Engineer: The target is a DUF3024 domain-containing protein from Oceanospirillales: MDKKISANPALLSLSEVASDAHLRIQQDFADINPVIGVMQGMRRMGIPADVMSIDCLQTRKRILIVLHDEHPGLIQYQYTFIDQDPGDDYQAVKNTDFNADVLYHWISEYFMK

The starting nanobody, numbered sequentially along its chain, is: QVQLVETGGGLVQPGGSLRLSCTASGFTFGYLILNWVRQAPGKGLEWLSGIFSPIGAKYYADSVKGRFTISRDNAKNTLYLQMNSLQPDDTAVYFCARVVLLEGGLFRTYWGQGTQVTVSS

The two are predicted to dock like this:
Amino acid sequence: MDKKISANPALLSLSEVASDAHLRIQQDFADINPVIGVMQGMRRMGIPADVMSIDCLQTRKRILIVLHDEHPGLIQYQYTFIDQDPGDDYQAVKNTDFNADVLYHWISEYFMK
Amino acid sequence: QVQLVETGGGLVQPGGSLRLSCTASGFTFGYLILNWVRQAPGKGLEWLSGIFSPIGAKYYADSVKGRFTISRDNAKNTLYLQMNSLQPDDTAVYFCARVVLLEGGLFRTYWGQGTQVTVSS
């Protein structure tokens, strides 16, 4: 597996947002430590998308985030579980409305329930 | 135990149709991509089509676009490939593959055993 992945500006921006939100979550919630993963390998199969997962290992909750080249400027996401196939329910937010405050609230609201 | 089983292959005349099925069992991880891939005699693997599960988007290689249709039935945990207008160069072993997103951002691809499709007069 090639561990070196070409830069994607949208994914780099998302990663910076995720790092900022993760830090704030750790400061405010001692018992939450989300685990963040990134997958770009499906591009080698011709699928023009990158994926970020944000996992709560204790509750098995997952926020799945999709950056798809055919929908530039949108962040598509879904609240799901680590042990389940993603459902048909997904939502979208514009990149211009997305920042660390938004992601902080997704994490705190979903993982704290 | 994780298992993918393909069915529906066989011998068909040029211009004919086949529907392949791939039934998954034993998966305790969320899947990200459901795929069909083929390997023609003496050739490497050729990716044909996939469903990107989170948003349900379907993708096709140029070589099969318009002739093949991917679909799924989540209740049966089954992936399908409808193949129309088959030609001799579609002869291959057809595999389903599931890309699974594991804990901690790791991923893994699981493969079925394959089903033979032969297009011949």
């Amino acid at each position: 597996m090639d561990k070196k992945i070409s830069a994607n500006p949208a994914l780099l921006s998302l990663s910076e947002v995720a790092s900022d939100a993760h830090l704030r979550i750790q400061q405010d919630f001692a018992d939450i430590n989300p685990v963040i993963g990134v997958m770009q390998g499906m591009r080698r199969m011709g699928i023009p998308a990158d994926v970020m997962s944000i996992d709560c290992l204790q509750t098995r909750k997952r926020i799945l985030i999709v950056l798809h080249d055919e929908h530039p400027g949108l962040i598509q996401y879904q609240y799901t579980f680590i042990d389940q196939d993603p459902g048909d329910d997904y939502q979208a937010v514009k990149n211009t409305d997305f920042n660390a405050d938004v992601l902080y609230h997704w994490i705190s609201e979903y993982f704290m329930k | 135990q994780v298992q993918l089983v393909e069915t529906g292959g066989g011998l068909v005349q040029p211009g004919g149709s086949l529907r392949l099925s791939c039934t998954a069992s034993g998966f305790t991880f969320g899947y990200l991509i459901l795929n069909w891939v083929r390997q023609a005699p003496g050739k490497g693997l050729e990716w044909l089509s996939g469903i990107f599960s989170p948003i349900g988007a379907k993708y096709y290689a140029d070589s099969v676009k318009g002739r093949f249709t991917i679909s799924r039935d989540n209740a049966k945990n089954t992936l399908y490939l409808q193949m129309n207008s088959l030609q001799p160069d579609d002869t291959a072993v057809y595999f389903c593959a599931r890309v699974v997103l594991l804990e901690g951002g790791l991923f893994r691809t699981y493969w079925g055993q394959g089903t033979q499709v032969t297009v011949s007069s």

Analyst: All structures and changes in binding here are computed predictions, with no measurement to confirm them.

Engineer: What does R98→G in the binder's CDR3 do?

Analyst: Predicted affinity is about unchanged. Neither arginine nor glycine makes a lasting contact there. Binder F29 gains a backbone hydrogen bond to target D85 and binder L101 meets target M39, while binder L102 loses its backbone bond to target R62. The start remains the working design.

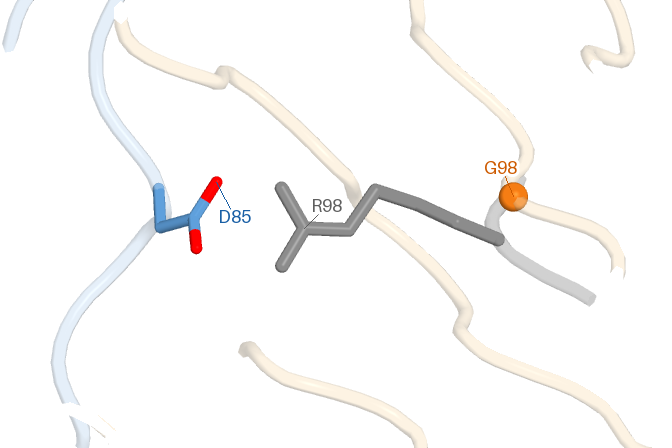
R98→G is shown with target D85, with the old side chain in gray, the new in orange and target residues in blue. Here and below, any dashes link polar atoms that lie close in one sampled model; the text goes by what most predictions agree on, which may be fewer bonds.

Engineer: How about I55→A in CDR2, with G105→H and F107→V in CDR3?

Analyst: That is expected to be a far weaker binder and is dropped. In the working design, I55 rests against target H68 and Y90, and F107 against target M39. The variant cannot be placed reliably, so lost hydrophobic contact and crowding at 105 are only possible explanations.

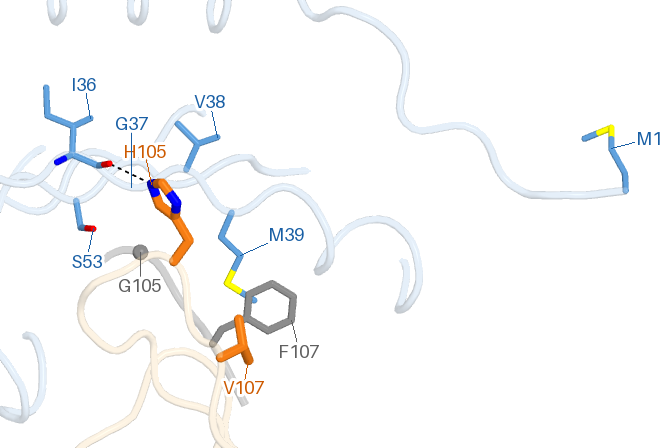
G105→H and F107→V are shown with target I36, G37, V38, M39 and S53.

Engineer: And L32→K, F52→Y and L102→I, one in each CDR?

Analyst: Predicted affinity decreases sharply, so none is kept. Binder L32 normally touches target M39, and binder F52 sits among target M42, I47, A49, V51 and V66. A charge or hydroxyl may suit this greasy surface poorly, but there is no dependable structure to show it.

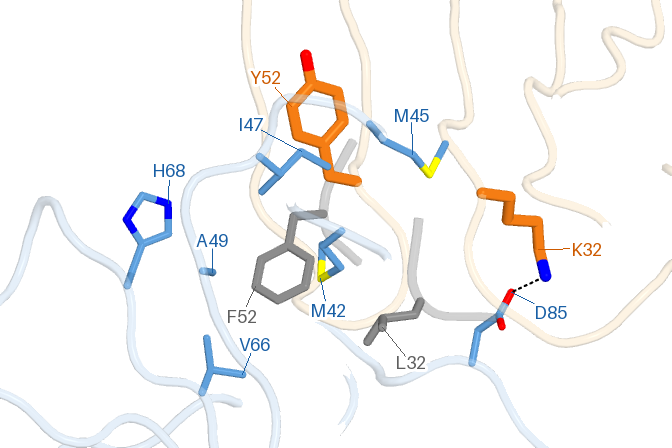
F52→Y and L32→K are shown with target M42, M45, I47, A49 and V66.

Engineer: What happens with S53→L alone, in CDR2?

Analyst: Predicted affinity increases, and this becomes the working design. Serine and leucine both lie against P86 in a target loop. The partner is the same, but leucine probably covers the proline ring with more nonpolar surface.

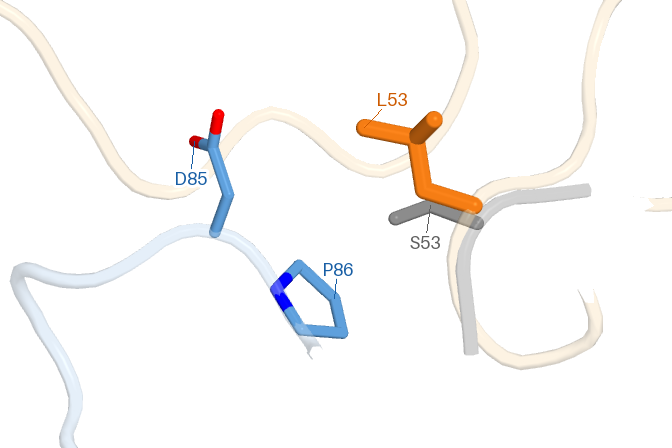
S53→L is shown with target D85 and P86.

Engineer: The next step combines L32→Y and N35→V in CDR1 with L102→Y in CDR3.

Analyst: It is expected to be a much weaker binder and is set aside. Beforehand, binder L32 contacts target M39, binder N35 grazes target M45, and the backbone of binder L102 bonds to target R62. The tyrosines may be too bulky, though the variant's placement is uncertain.

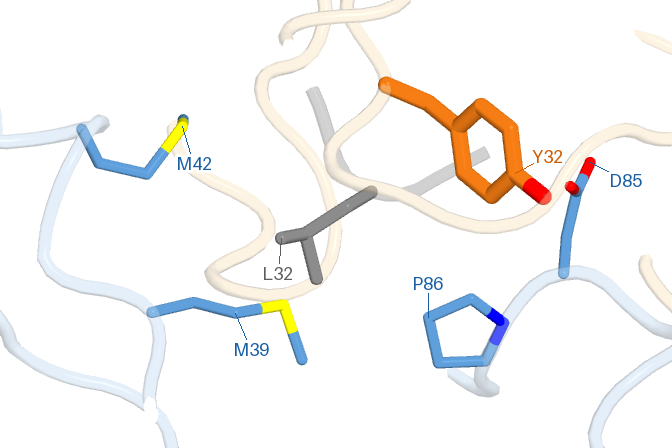
L32→Y is shown with target M39, M42, D85 and P86.

Engineer: What about G30→N and L32→Q in CDR1, plus I55→L?

Analyst: Predicted affinity decreases greatly, and the working design stays. Its G30 backbone bonds to target D85, while its L32 and I55 provide nonpolar packing. Losing glycine's flexibility, adding polarity or moving a side-chain branch could each hurt, and no reliable complex emerges to distinguish them.

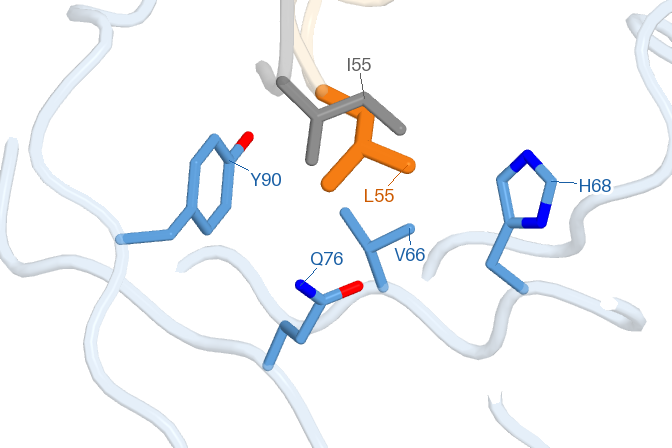
I55→L is shown with target V66, H68, Q76 and Y90.

Engineer: And Y59→Q in CDR2, with V99→Y and E103→W in CDR3?

Analyst: A far weaker binder is expected, so these are discarded. Binder Y59 ordinarily lies against target I47 and P48 and hydrogen-bonds to target H68. Binder E103 touches target L57 and I82 and forms a salt bridge with target R60. The new contacts are unclear, but removing that ring and that charge may be costly.

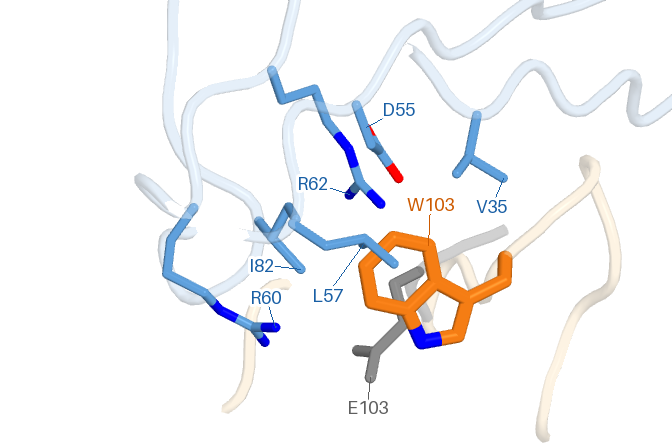
E103→W, laid onto the earlier design's pose, is shown with target V35, L57, R60 and I82.

Engineer: How does Y31→H in CDR1 fare with G104→I and G105→S in CDR3?

Analyst: Predicted affinity decreases, and they are not kept. Binder H31 adds a hydrogen bond to target D85, and binder I104 trades glycine's backbone bond to target D55 for contact with the target strand at V35, I36 and G37. However, binder E103 leaves target L57 and I82, and framework W47 leaves target M45. The losses seem to outweigh the gains.

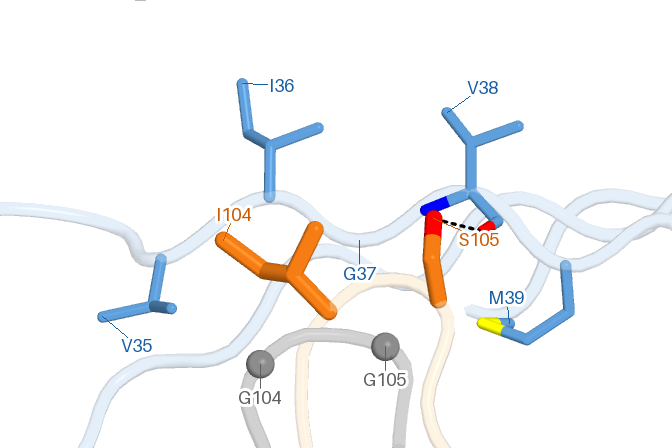
G104→I and G105→S are shown with target V35 through M39, the old binder laid onto the new pose.

Engineer: What follows from F29→E in CDR1, I55→V and E103→K?

Analyst: Predicted affinity decreases steeply, leaving the working design in place. Its F29 touches target Q84, and its E103 pairs with target R60. Lysine could repel that arginine, but with three substitutions and no trustworthy structure, the cause stays open.

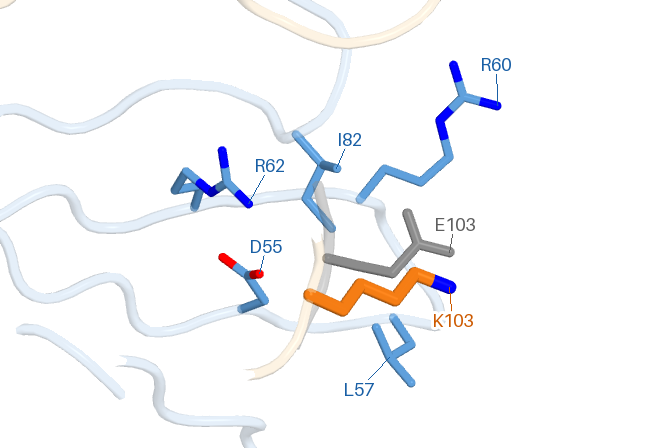
E103→K is shown with target D55, L57, R60, R62 and I82.

Engineer: And G30→T with L102→R?

Analyst: The pair is expected to give a much weaker binder and is dropped. Binder T30 replaces glycine's bond to target D85 with one to the backbone of target I82, and presses against target D83 through D85. Binder I55 loses target Y90. Binder R102 keeps the backbone bond to target R62, though it may bring like charges together.

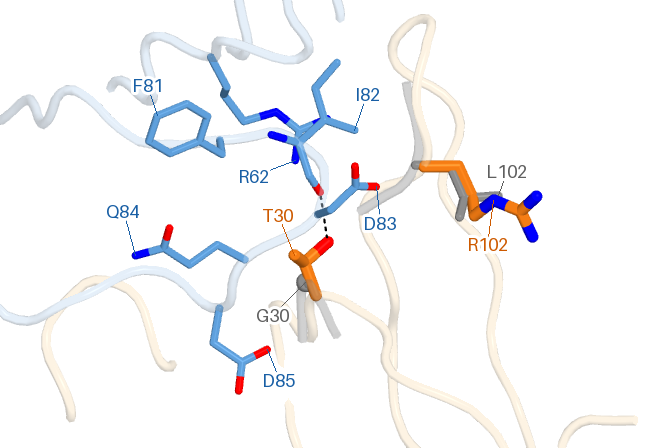
G30→T and L102→R are shown with target R62 and F81 through D85.

Engineer: What do Y31→V and F107→M do?

Analyst: This is expected to be a stronger binder, and both enter the working design. Binder V31 retains tyrosine's backbone bond and packing with target D85, and binder M107 meets target M39 as phenylalanine does. These unchanged contacts do not explain the gain.

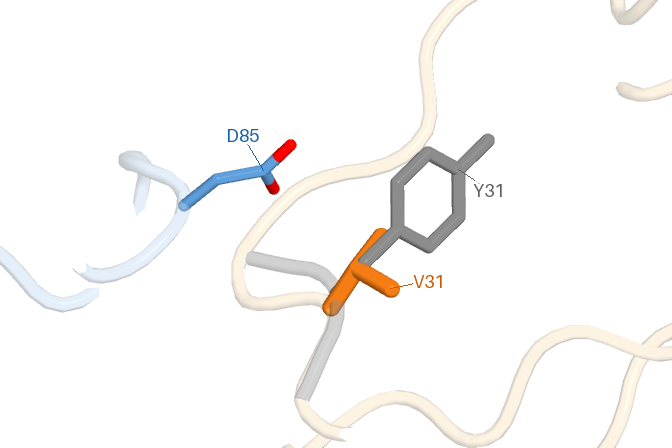
Y31→V is shown with target D85.

Engineer: What about G105→Y by itself?

Analyst: Predicted affinity decreases sharply, so glycine stays. It only brushes target G37, M39 and S53, whereas tyrosine leans on G37. Despite some gains elsewhere, binder W47 loses target M45 and binder E103 loses target I82. A large ring against this strand probably shifts the binder.

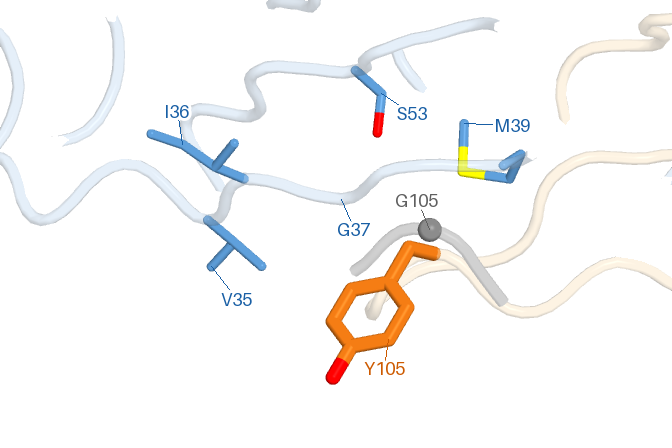
G105→Y is shown with target V35, I36, G37, M39 and S53.

Engineer: And G30→R, G104→M and G105→F together?

Analyst: They are expected to make a far weaker binder and are rejected. Binder G30 bonds through its backbone to target D85, and the two CDR3 glycines skim the target around G37. Large side chains may not fit, although the variant's position is too uncertain to tell.

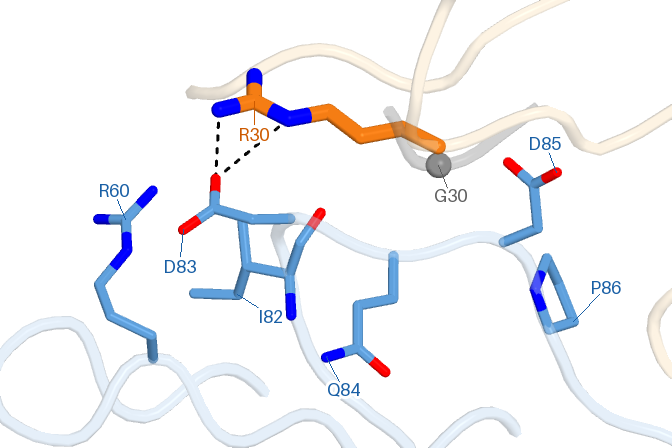
G30→R is shown with target R60 and I82 through P86.

Engineer: How does M107→L compare?

Analyst: Predicted affinity holds about level, and the working design keeps methionine. Both side chains contact target M39, and binder G104 gains a backbone bond to target D55. Position 107 appears to accept more than one sizeable hydrophobic residue.

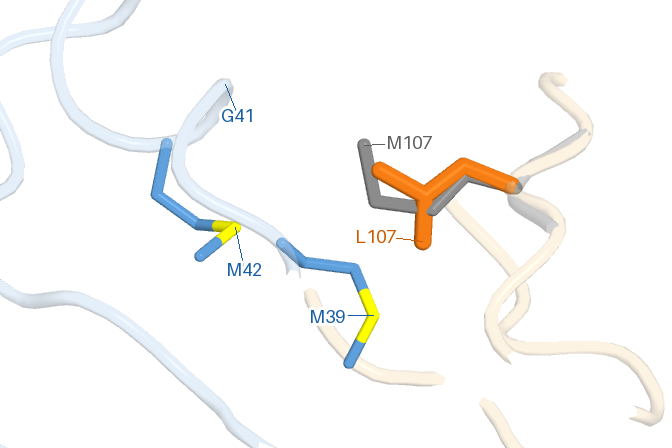
M107→L is shown with target M39, G41 and M42.

Engineer: The next step has I33→V in CDR1, E103→V and M107→F.

Analyst: Predicted affinity increases, and all three are carried forward. Binder V103 gives up the salt bridge to target R60 but keeps target L57 and I82 and adds V35. Binder V33 retains target I47 while losing M42 and M45, binder L32 gains target V51, and binder F107 still meets target M39. Valine may suit the nonpolar patch around position 103, though no substitution is isolated here.

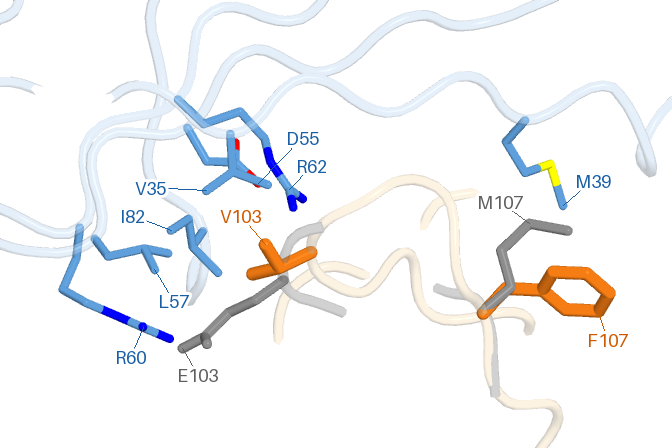
E103→V and M107→F are shown with target V35, M39, L57, R60 and I82.

Engineer: What does V103→R do?

Analyst: Predicted affinity decreases greatly, so valine stays. Arginine keeps target L57, loses target V35 and I82, and sits close to the positive target R60. Binder L32 also loses target V51, and binder L101 its backbone bond to target R62. Repulsion and poorer packing are the likely causes.

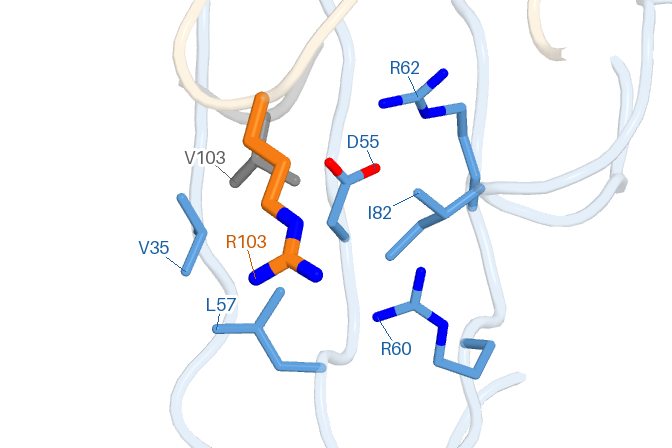
V103→R is shown with target V35, L57, R60, R62 and I82.

Engineer: Which design is best overall?

Analyst: The one carrying Y31→V, I33→V, S53→L and E103→V. It is expected to be a far stronger binder than the start, and its interface is modelled with confidence. Its sequence is: QVQLVETGGGLVQPGGSLRLSCTASGFTFGVLVLNWVRQAPGKGLEWLSGIFLPIGAKYYADSVKGRFTISRDNAKNTLYLQMNSLQPDDTAVYFCARVVLLVGGLFRTYWGQGTQVTVSS

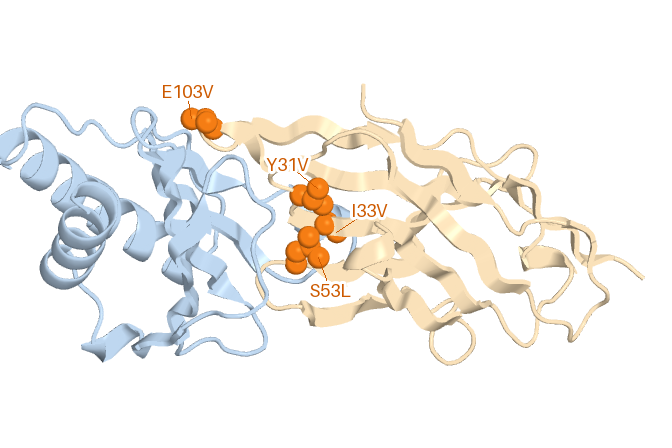
The whole final complex is shown with the target pale blue, the binder pale orange and side chains that differ from the start as orange spheres.

Engineer: What does this target want from a binder?

Analyst: The predictions favor a broad hydrophobic face. Aromatic binder F52 covers target M42, I47, A49, V51 and V66, and binder Y59 supplies both a ring and a hydrogen bond at target H68. Binder P54 meets target L64, V66 and P86, binder I55 meets target H68 and Y90, and framework W47 meets target M45. Leucine is favored over serine at 53, and the best design has nonpolar side chains at 32 and 33, a sizeable hydrophobic one at 107, and valine at 103 against target V35, L57 and I82.

Backbone hydrogen bonds complete the interface, from binder 30 and 31 to target D85, from 54 to target Q78, and from 101 and 102 to target R62.

The predictions most clearly disfavor arginine at binder 103, near target R60, and a bulky ring at 105. They also lean toward keeping binder G30, L32, I55, L102 and G104, though that evidence comes only from combined substitutions.